# Antibody Fv designs against a cold-shock protein

The surface covered by this antibody Fv lay on a small cold-shock protein and was made mostly of loops, with a short helix, neighboring strands and the C-terminal tail.

Target sequence: MATGTVKWFNATKGFGFIQPDAGGADVFVHISAVERAGLRSLADGQKVSYEVEQDRRTGKSSAGNLQAI

Starting heavy and light chains: VH: EVQLVQSGAEVKKPGSSVKVSCKASGYTSTYGLTHWVRQAPGQGLEWIGYINLLFGITKYAQKFQGRVTLTSDKSTSTAYMELSSLRSEDTAVYYCARGIRRRWGFGVWGQGTTVTVSS VL: DIQMTQSPSSLSASVGDRVTITCRASEHIENFVSWYQQKPGKVPKLLIYNADDLLEGVPSRFSGSGSGTDFTLTISSLQPEDVATYYCQHDKTPPYTFGQGTRLEIK

Backbone model:
Amino acid sequence: MATGTVKWFNATKGFGFIQPDAGGADVFVHISAVERAGLRSLADGQKVSYEVEQDRRTGKSSAGNLQAI
Amino acid sequence: EVQLVQSGAEVKKPGSSVKVSCKASGYTSTYGLTHWVRQAPGQGLEWIGYINLLFGITKYAQKFQGRVTLTSDKSTSTAYMELSSLRSEDTAVYYCARGIRRRWGFGVWGQGTTVTVSS
Amino acid sequence: DIQMTQSPSSLSASVGDRVTITCRASEHIENFVSWYQQKPGKVPKLLIYNADDLLEGVPSRFSGSGSGTDFTLTISSLQPEDVATYYCQHDKTPPYTFGQGTRLEIK
Repeated sequence: MATGTVKWFNATKGFGFIQPDAGGADVFVHISAVERAGLRSLADGQKVSYEVEQDRRTGKSSAGNLQAI
Repeated sequence: EVQLVQSGAEVKKPGSSVKVSCKASGYTSTYGLTHWVRQAPGQGLEWIGYINLLFGITKYAQKFQGRVTLTSDKSTSTAYMELSSLRSEDTAVYYCARGIRRRWGFGVWGQGTTVTVSS
Repeated sequence: DIQMTQSPSSLSASVGDRVTITCRASEHIENFVSWYQQKPGKVPKLLIYNADDLLEGVPSRFSGSGSGTDFTLTISSLQPEDVATYYCQHDKTPPYTFGQGTRLEIK
């Protein structure tokens, strides 16, 4: 479980990025993860918890198990 | 197929507390939110708050801030609502509710728990 | 907080009538509206989400429309079993407030 701050999120485009509290590269978040958390969107600066998941096809990392905190 | 089963009716004195449970059965997803809603006799539906069962993260309507505490036990798939400093106007049916996968709105409702606050 | 105002607060209609219930949000809420039916003594039942998406098993005489601030629930041909109180609700941002309800009766 990691924590971070939403850098920006665009519900129309369906994605955004989280700045990790621990530092390092920004973490991609897709709107599907936001919707699975029961939320319509994320606000810039919103605190979140998440798990880093890796897409086996593309190798890209994204936020899973997202929750607003 | 998913059911929310709530604890039984409560009769309470003013000033006391009540704790209502809501157990998910048949389907035990830890994703999404469990919502709490109440309905006083003859009145409309009033949203109280939600809890994320996995992380215990909560939001409350301002009216209930400071008096309501939502908690969860993910090992039993159970959410709890505790309301303190009870008053007669807290007499209501209390529901838990959640969404259906890939849909919005509250598609699954518990059967309701009647809480009666009287001297 | 976003307020949801329903009208009318009560309504009496005959079997076969077209019934329309409206809901107005105090600010723009996209299409993030759900409609519920609650029969006397029963728990609420979700009919429609996202303003116009009918839940499986809900009769096709029910429909929803609207976006932004103005939303409607329509029953194309009222049936005796539709006697209930109807609620709208938004889910844009917490608190997820309900409208005050519309009580529907058969004359």

All effects described here were calculated from the interfaces of predicted structures, and nothing was measured. Antibody residues are marked heavy or light and numbered sequentially along each chain. Each design was built on the baseline, the best design up to that point, and compared with it. The starting antibody had no reliable predicted placement on the target.

## Heavy glycine 32 to proline, heavy glycine 99 to valine, light lysine 92 to tyrosine

This design was predicted to bind far better and became the baseline. Light Tyr92 rested against target Ser41, heavy Pro32 grazed target Arg36 and Ala37, and heavy Val99 made no consistent contact. Replacing flexible glycines may have stiffened CDR-H1 and CDR-H3, but no single change could be credited.

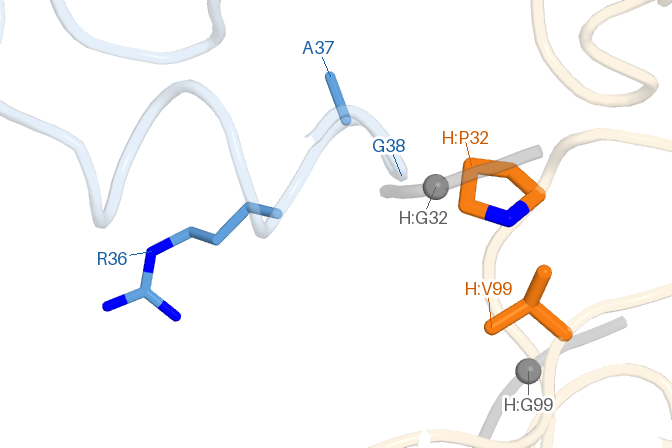
Heavy glycine 32 to proline and glycine 99 to valine near target Arg36, Ala37 and Gly38, with old side chains gray, new ones orange and target residues blue. Here and below, any dashes link polar atoms that lie close in one sampled model; only those that persist from model to model count as bonds in the text.

## Heavy tryptophan 104 to valine, light asparagine 50 to glutamine, light aspartate 91 to glutamate

The combination came out far behind in the prediction, with no reliable placement. Heavy Trp104 had lain across target Glu35, Gly38, Leu39 and Arg40, a span too broad for valine. Light Asn50 had hydrogen-bonded to target Arg40, and light Asp91 had formed a salt bridge with it. Their replacements kept the chemistry but were longer, possibly upsetting that fit.

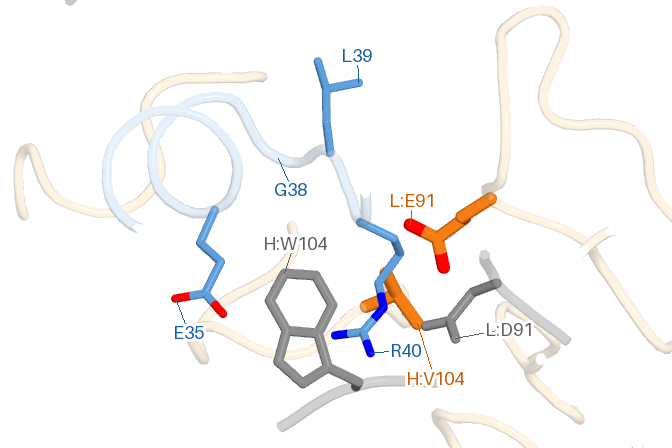
Heavy tryptophan 104 to valine and light aspartate 91 to glutamate, with target Glu35, Gly38, Leu39 and Arg40.

## Light glutamate 30 to tyrosine, light phenylalanine 32 to tyrosine, light proline 94 to leucine

These changes were computed to be strongly unfavorable and left the complex unresolved. Light Glu30 had hydrogen-bonded to target Thr12, and light Phe32 had sat against target Ala11 and Arg40, so the tyrosines may have crowded CDR-L1. Light Pro94 had no stable contact but may have shaped CDR-L3.

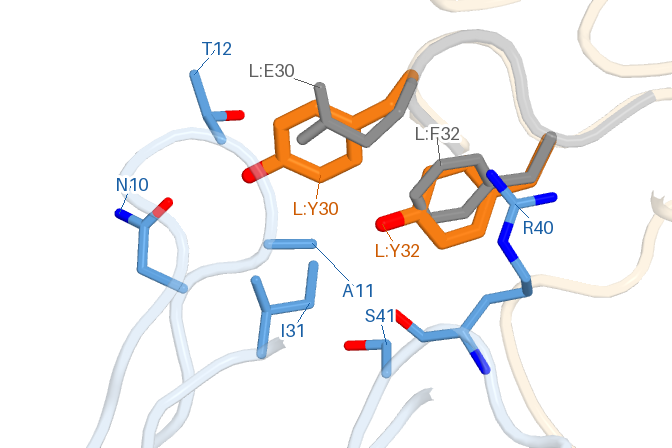
Light phenylalanine 32 and glutamate 30, each to tyrosine, overlaid on the baseline pose near target Ala11, Thr12 and Arg40.

## Heavy tyrosine 31 to arginine, heavy phenylalanine 55 to proline, light tyrosine 92 to glutamate

Predicted binding was much worse, and the antibody's position became uncertain. The lost rings had all touched the target: heavy Tyr31 at Gly38, heavy Phe55 at Gln67 and light Tyr92 at Ser41. The new arginine may also have been repelled by nearby target Arg36.

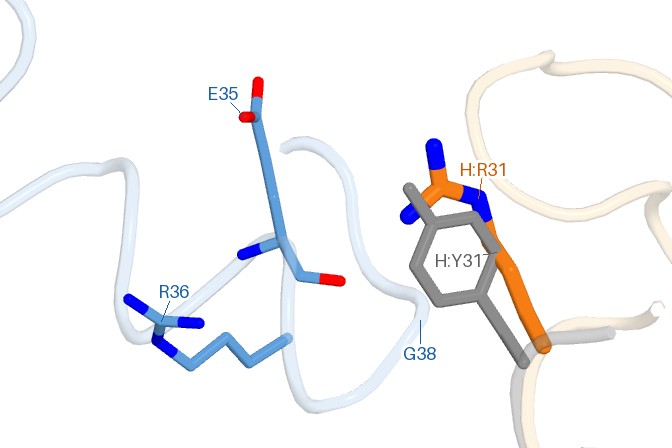
Heavy tyrosine 31 to arginine, overlaid on the baseline pose beside target Glu35, Arg36 and Gly38.

## Heavy tyrosine 50 to serine, heavy isoleucine 57 to serine, light aspartate 91 to threonine

The prediction put this design far behind, without a dependable pose. Heavy Tyr50 had covered target Leu39 and heavy Ile57 had met target Ile69, hydrophobic contacts that small, polar serines were unlikely to replace. Neutral light Thr91 could not form the salt bridge to target Arg40.

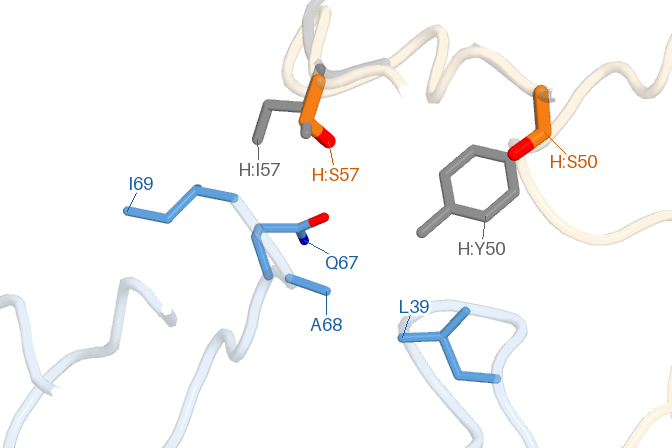
Heavy isoleucine 57 and tyrosine 50, each to serine, overlaid on the baseline pose with target Leu39, Gln67, Ala68 and Ile69.

## Heavy leucine 33 to tryptophan, heavy phenylalanine 55 to serine, light tyrosine 92 to phenylalanine

This set was computed to be highly unfavorable and gave no trustworthy complex. Heavy Leu33 had fitted against target Gly38, where tryptophan may have been too bulky. Heavy Ser55 gave up the ring that met target Gln67, while light Phe92 removed only a hydroxyl from the residue beside target Ser41.

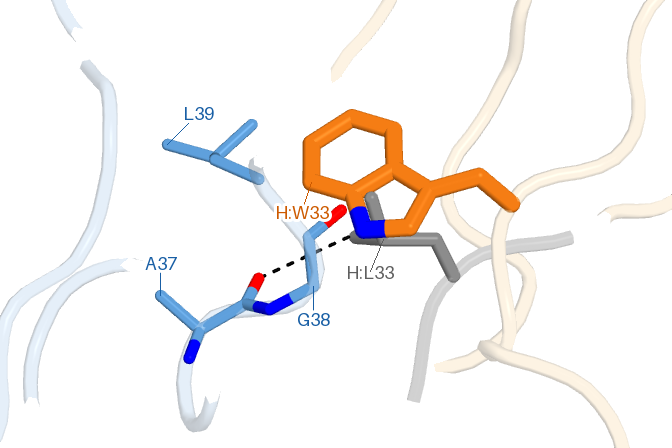
Heavy leucine 33 to tryptophan, with target Ala37, Gly38 and Leu39.

## Light threonine 93 to leucine

With this change alone the design was predicted to bind far better, and it became the baseline. Light Thr93 in CDR-L3 had touched only target Ser41. Leucine kept that contact and reached Leu42 and Ala43, so its longer, nonpolar side chain probably buried more of this target loop.

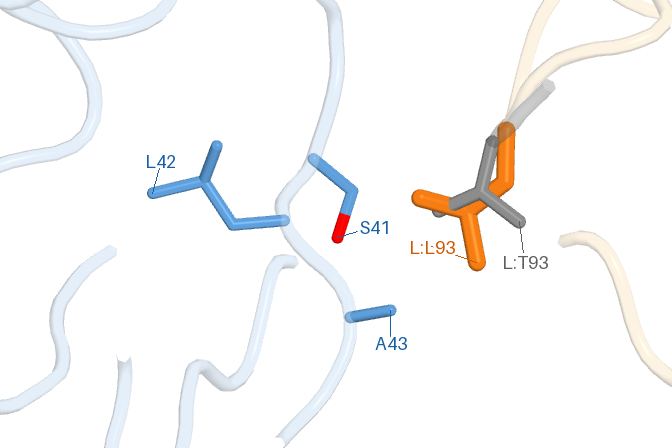
Light threonine 93 to leucine, with target Ser41, Leu42 and Ala43.

## Heavy tyrosine 31 to leucine

The change was computed to be roughly neutral and was not kept. In the new baseline, heavy Tyr31 lay against target Arg36 and Gly38. Leucine retained only Gly38, suggesting that the ring's contact with Arg36 added little.

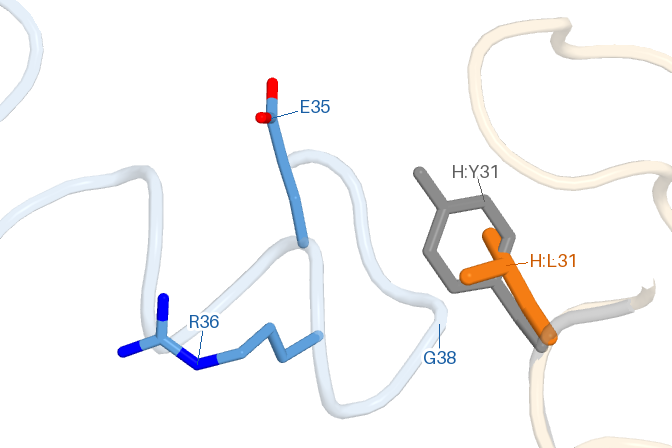
Heavy tyrosine 31 to leucine, with target Glu35, Arg36 and Gly38.

## Heavy isoleucine 57 to valine

This design came out about level in the prediction, so the baseline stood. Heavy Ile57 had reached target Gln67 and Ile69, while the shorter valine met only Ile69. That remaining hydrophobic contact was apparently enough.

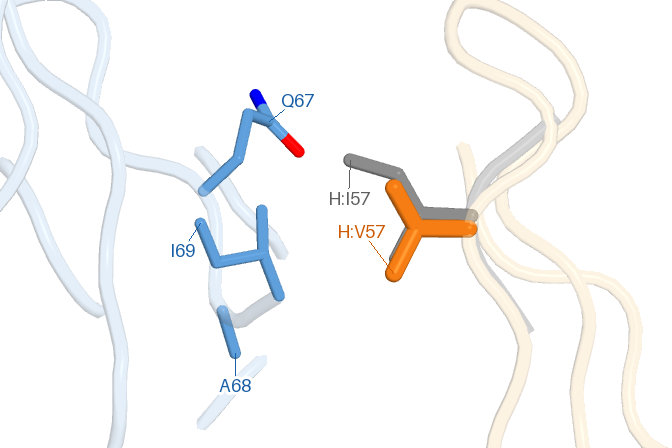
Heavy isoleucine 57 to valine, with target Gln67, Ala68 and Ile69.

## Heavy leucine 33 to methionine

Predicted binding was essentially unchanged, and leucine stayed. Flexible heavy Met33 covered target Gly38 as leucine had. Elsewhere, heavy Ile57 gained target Ala68 and light Glu30 gained target Ala11, while heavy Tyr31 lost target Arg36 and heavy Tyr50 lost target Leu39. These shifts may have cancelled out.

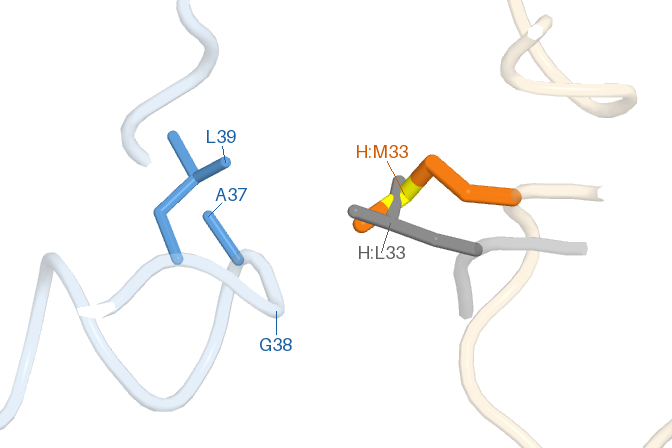
Heavy leucine 33 to methionine, with target Ala37, Gly38 and Leu39.

## Heavy isoleucine 57 to tyrosine, light asparagine 50 to leucine, light tyrosine 92 to phenylalanine

Together these were predicted to bind far worse, with no settled placement. Light Leu50 could not reproduce asparagine's hydrogen bond to target Arg40, a plausible cause. It was not separated from the larger heavy Tyr57 by target Gln67 and Ile69, or from light Phe92 by target Ser41.

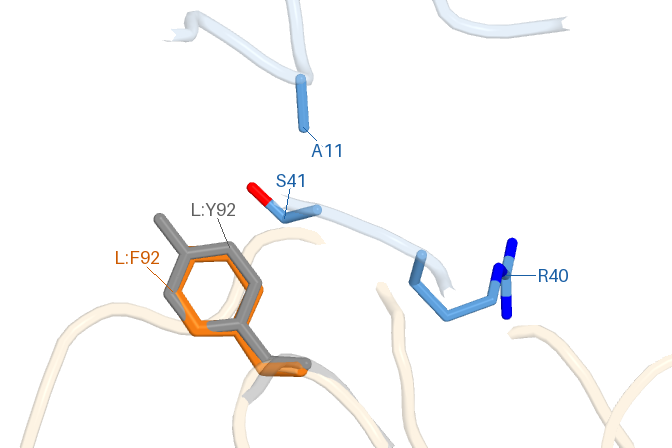
Light tyrosine 92 to phenylalanine, overlaid on the baseline pose with target Ala11, Arg40 and Ser41.

## Heavy leucine 33 to isoleucine, light tyrosine 92 to tryptophan, light leucine 93 to lysine

The design fell far behind in the prediction and could not be placed reliably. Light Lys93 put a charge where leucine had covered target Ser41, Leu42 and Ala43. Branching in heavy Ile33 by target Gly38, or the bulk of light Trp92 by target Ser41, may also have hurt.

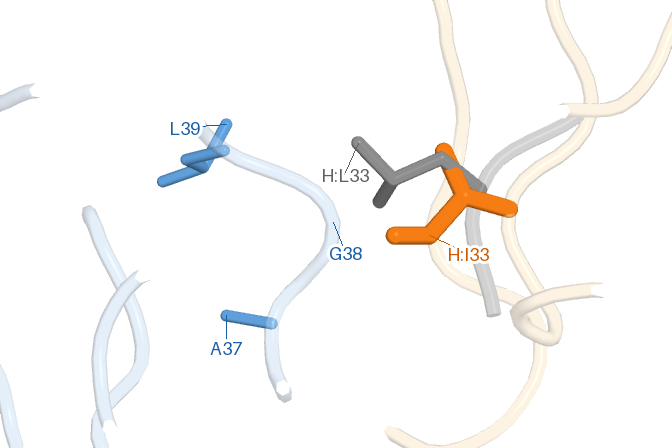
Heavy leucine 33 to isoleucine, overlaid on the baseline pose with target Ala37, Gly38 and Leu39.

## Light phenylalanine 32 to leucine

The computed effect was negligible, and the baseline was retained. Light Leu32 stayed against target Arg40 but lost target Ala11, which light Glu30 picked up. A nonpolar side chain without a ring therefore seemed adequate here.

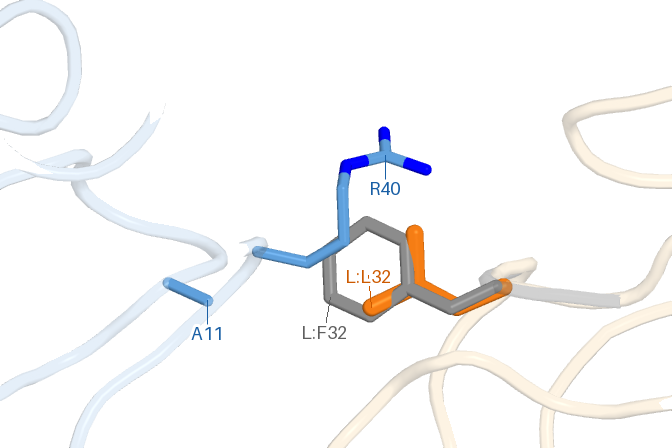
Light phenylalanine 32 to leucine, with target Ala11 and Arg40.

## Heavy isoleucine 57 to tyrosine, light glutamate 30 to leucine, light tyrosine 92 to lysine

This combination was computed to be favorable and became the baseline. Heavy Tyr57 spread over target Gln67, Ala68 and Ile69, adding Ala68 to isoleucine's contacts. Light Leu30 traded glutamate's hydrogen bond with target Thr12 for nonpolar contact with Ala11. Light Lys92, the starting residue, only brushed target Arg40 and Ser41, where tyrosine had rested on Ser41.

The added packing may explain the gain, though no change was isolated. Evidently light Tyr92 was dispensable here, and heavy Tyr57, earlier paired with light Leu50 and Phe92, could be accommodated.

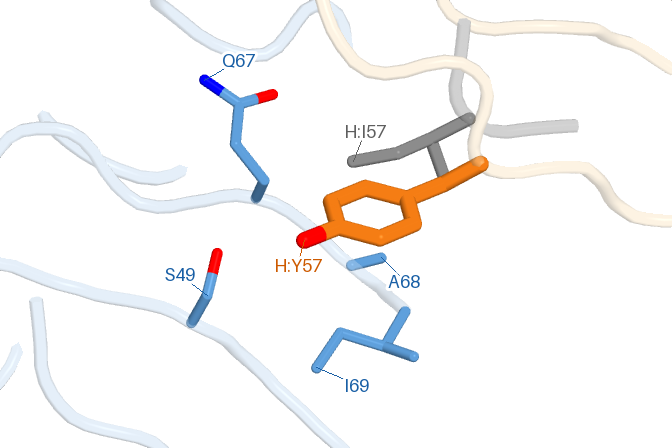
Heavy isoleucine 57 to tyrosine, with target Ser49, Gln67, Ala68 and Ile69.

## Light leucine 30 to tyrosine, light phenylalanine 32 to glutamine, light leucine 93 to aspartate

These changes came out far behind in the prediction, leaving the pose uncertain. Each replaced a nonpolar residue touching the target: light Leu30 at Ala11, light Phe32 at Ala11 and Arg40, and light Leu93 along Ser41 to Ala43. Burying more polar groups there, especially charged aspartate, was probably costly.

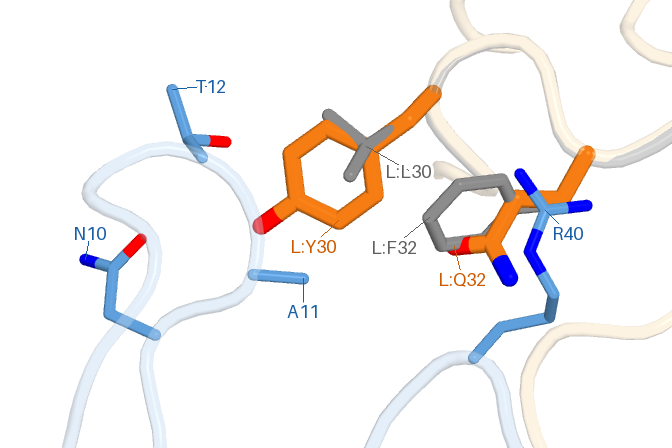
Light phenylalanine 32 to glutamine and leucine 30 to tyrosine, overlaid on the baseline pose near target Ala11, Thr12 and Arg40.

## What the predictions favored

The best design differed from the start at heavy Pro32, Val99 and Tyr57 and light Leu30 and Leu93. It had a confidently modelled interface and was predicted to bind far better than the starting antibody.

Final heavy and light chains: VH: EVQLVQSGAEVKKPGSSVKVSCKASGYTSTYPLTHWVRQAPGQGLEWIGYINLLFGYTKYAQKFQGRVTLTSDKSTSTAYMELSSLRSEDTAVYYCARVIRRRWGFGVWGQGTTVTVSS VL: DIQMTQSPSSLSASVGDRVTITCRASEHILNFVSWYQQKPGKVPKLLIYNADDLLEGVPSRFSGSGSGTDFTLTISSLQPEDVATYYCQHDKLPPYTFGQGTRLEIK

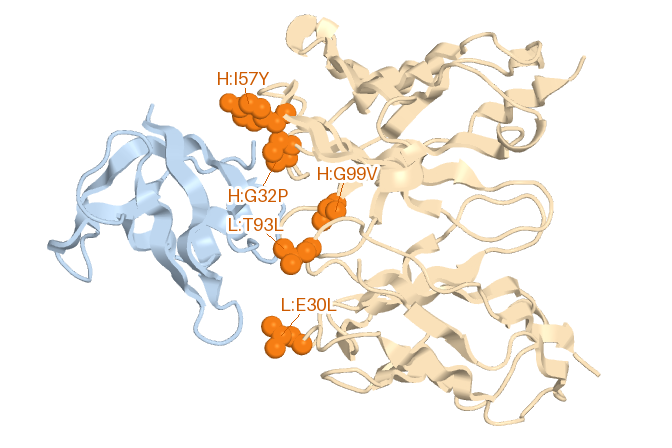
The final complex, with the target pale blue, the antibody pale orange and side chains differing from the start as orange spheres.

The predictions favored surrounding target Arg40 with an acid at light Asp91, a hydrogen-bonding partner at light Asn50, a broad ring at heavy Trp104 and a nonpolar residue at light 32. The clearest single gain came from light Leu93 along target Ser41 to Ala43.

Medium nonpolar side chains suited heavy 33 at target Gly38 and light 30 at target Ala11, and heavy 31 accepted tyrosine or leucine. Heavy Pro32 met target Ala37, heavy Tyr50 covered target Leu39, and heavy Phe55 and Tyr57 lay on the target's tail. Heavy Asn52 and Lys59 hydrogen-bonded to target Gln67 and Gln46, respectively.

The predictions argued against altering light Asn50, light Asp91 or heavy Trp104, putting charge at light 93, adding polarity at light 32, or stripping the rings from CDR-H2. Those warnings all came from combined changes, so the blame at any one position remained an inference.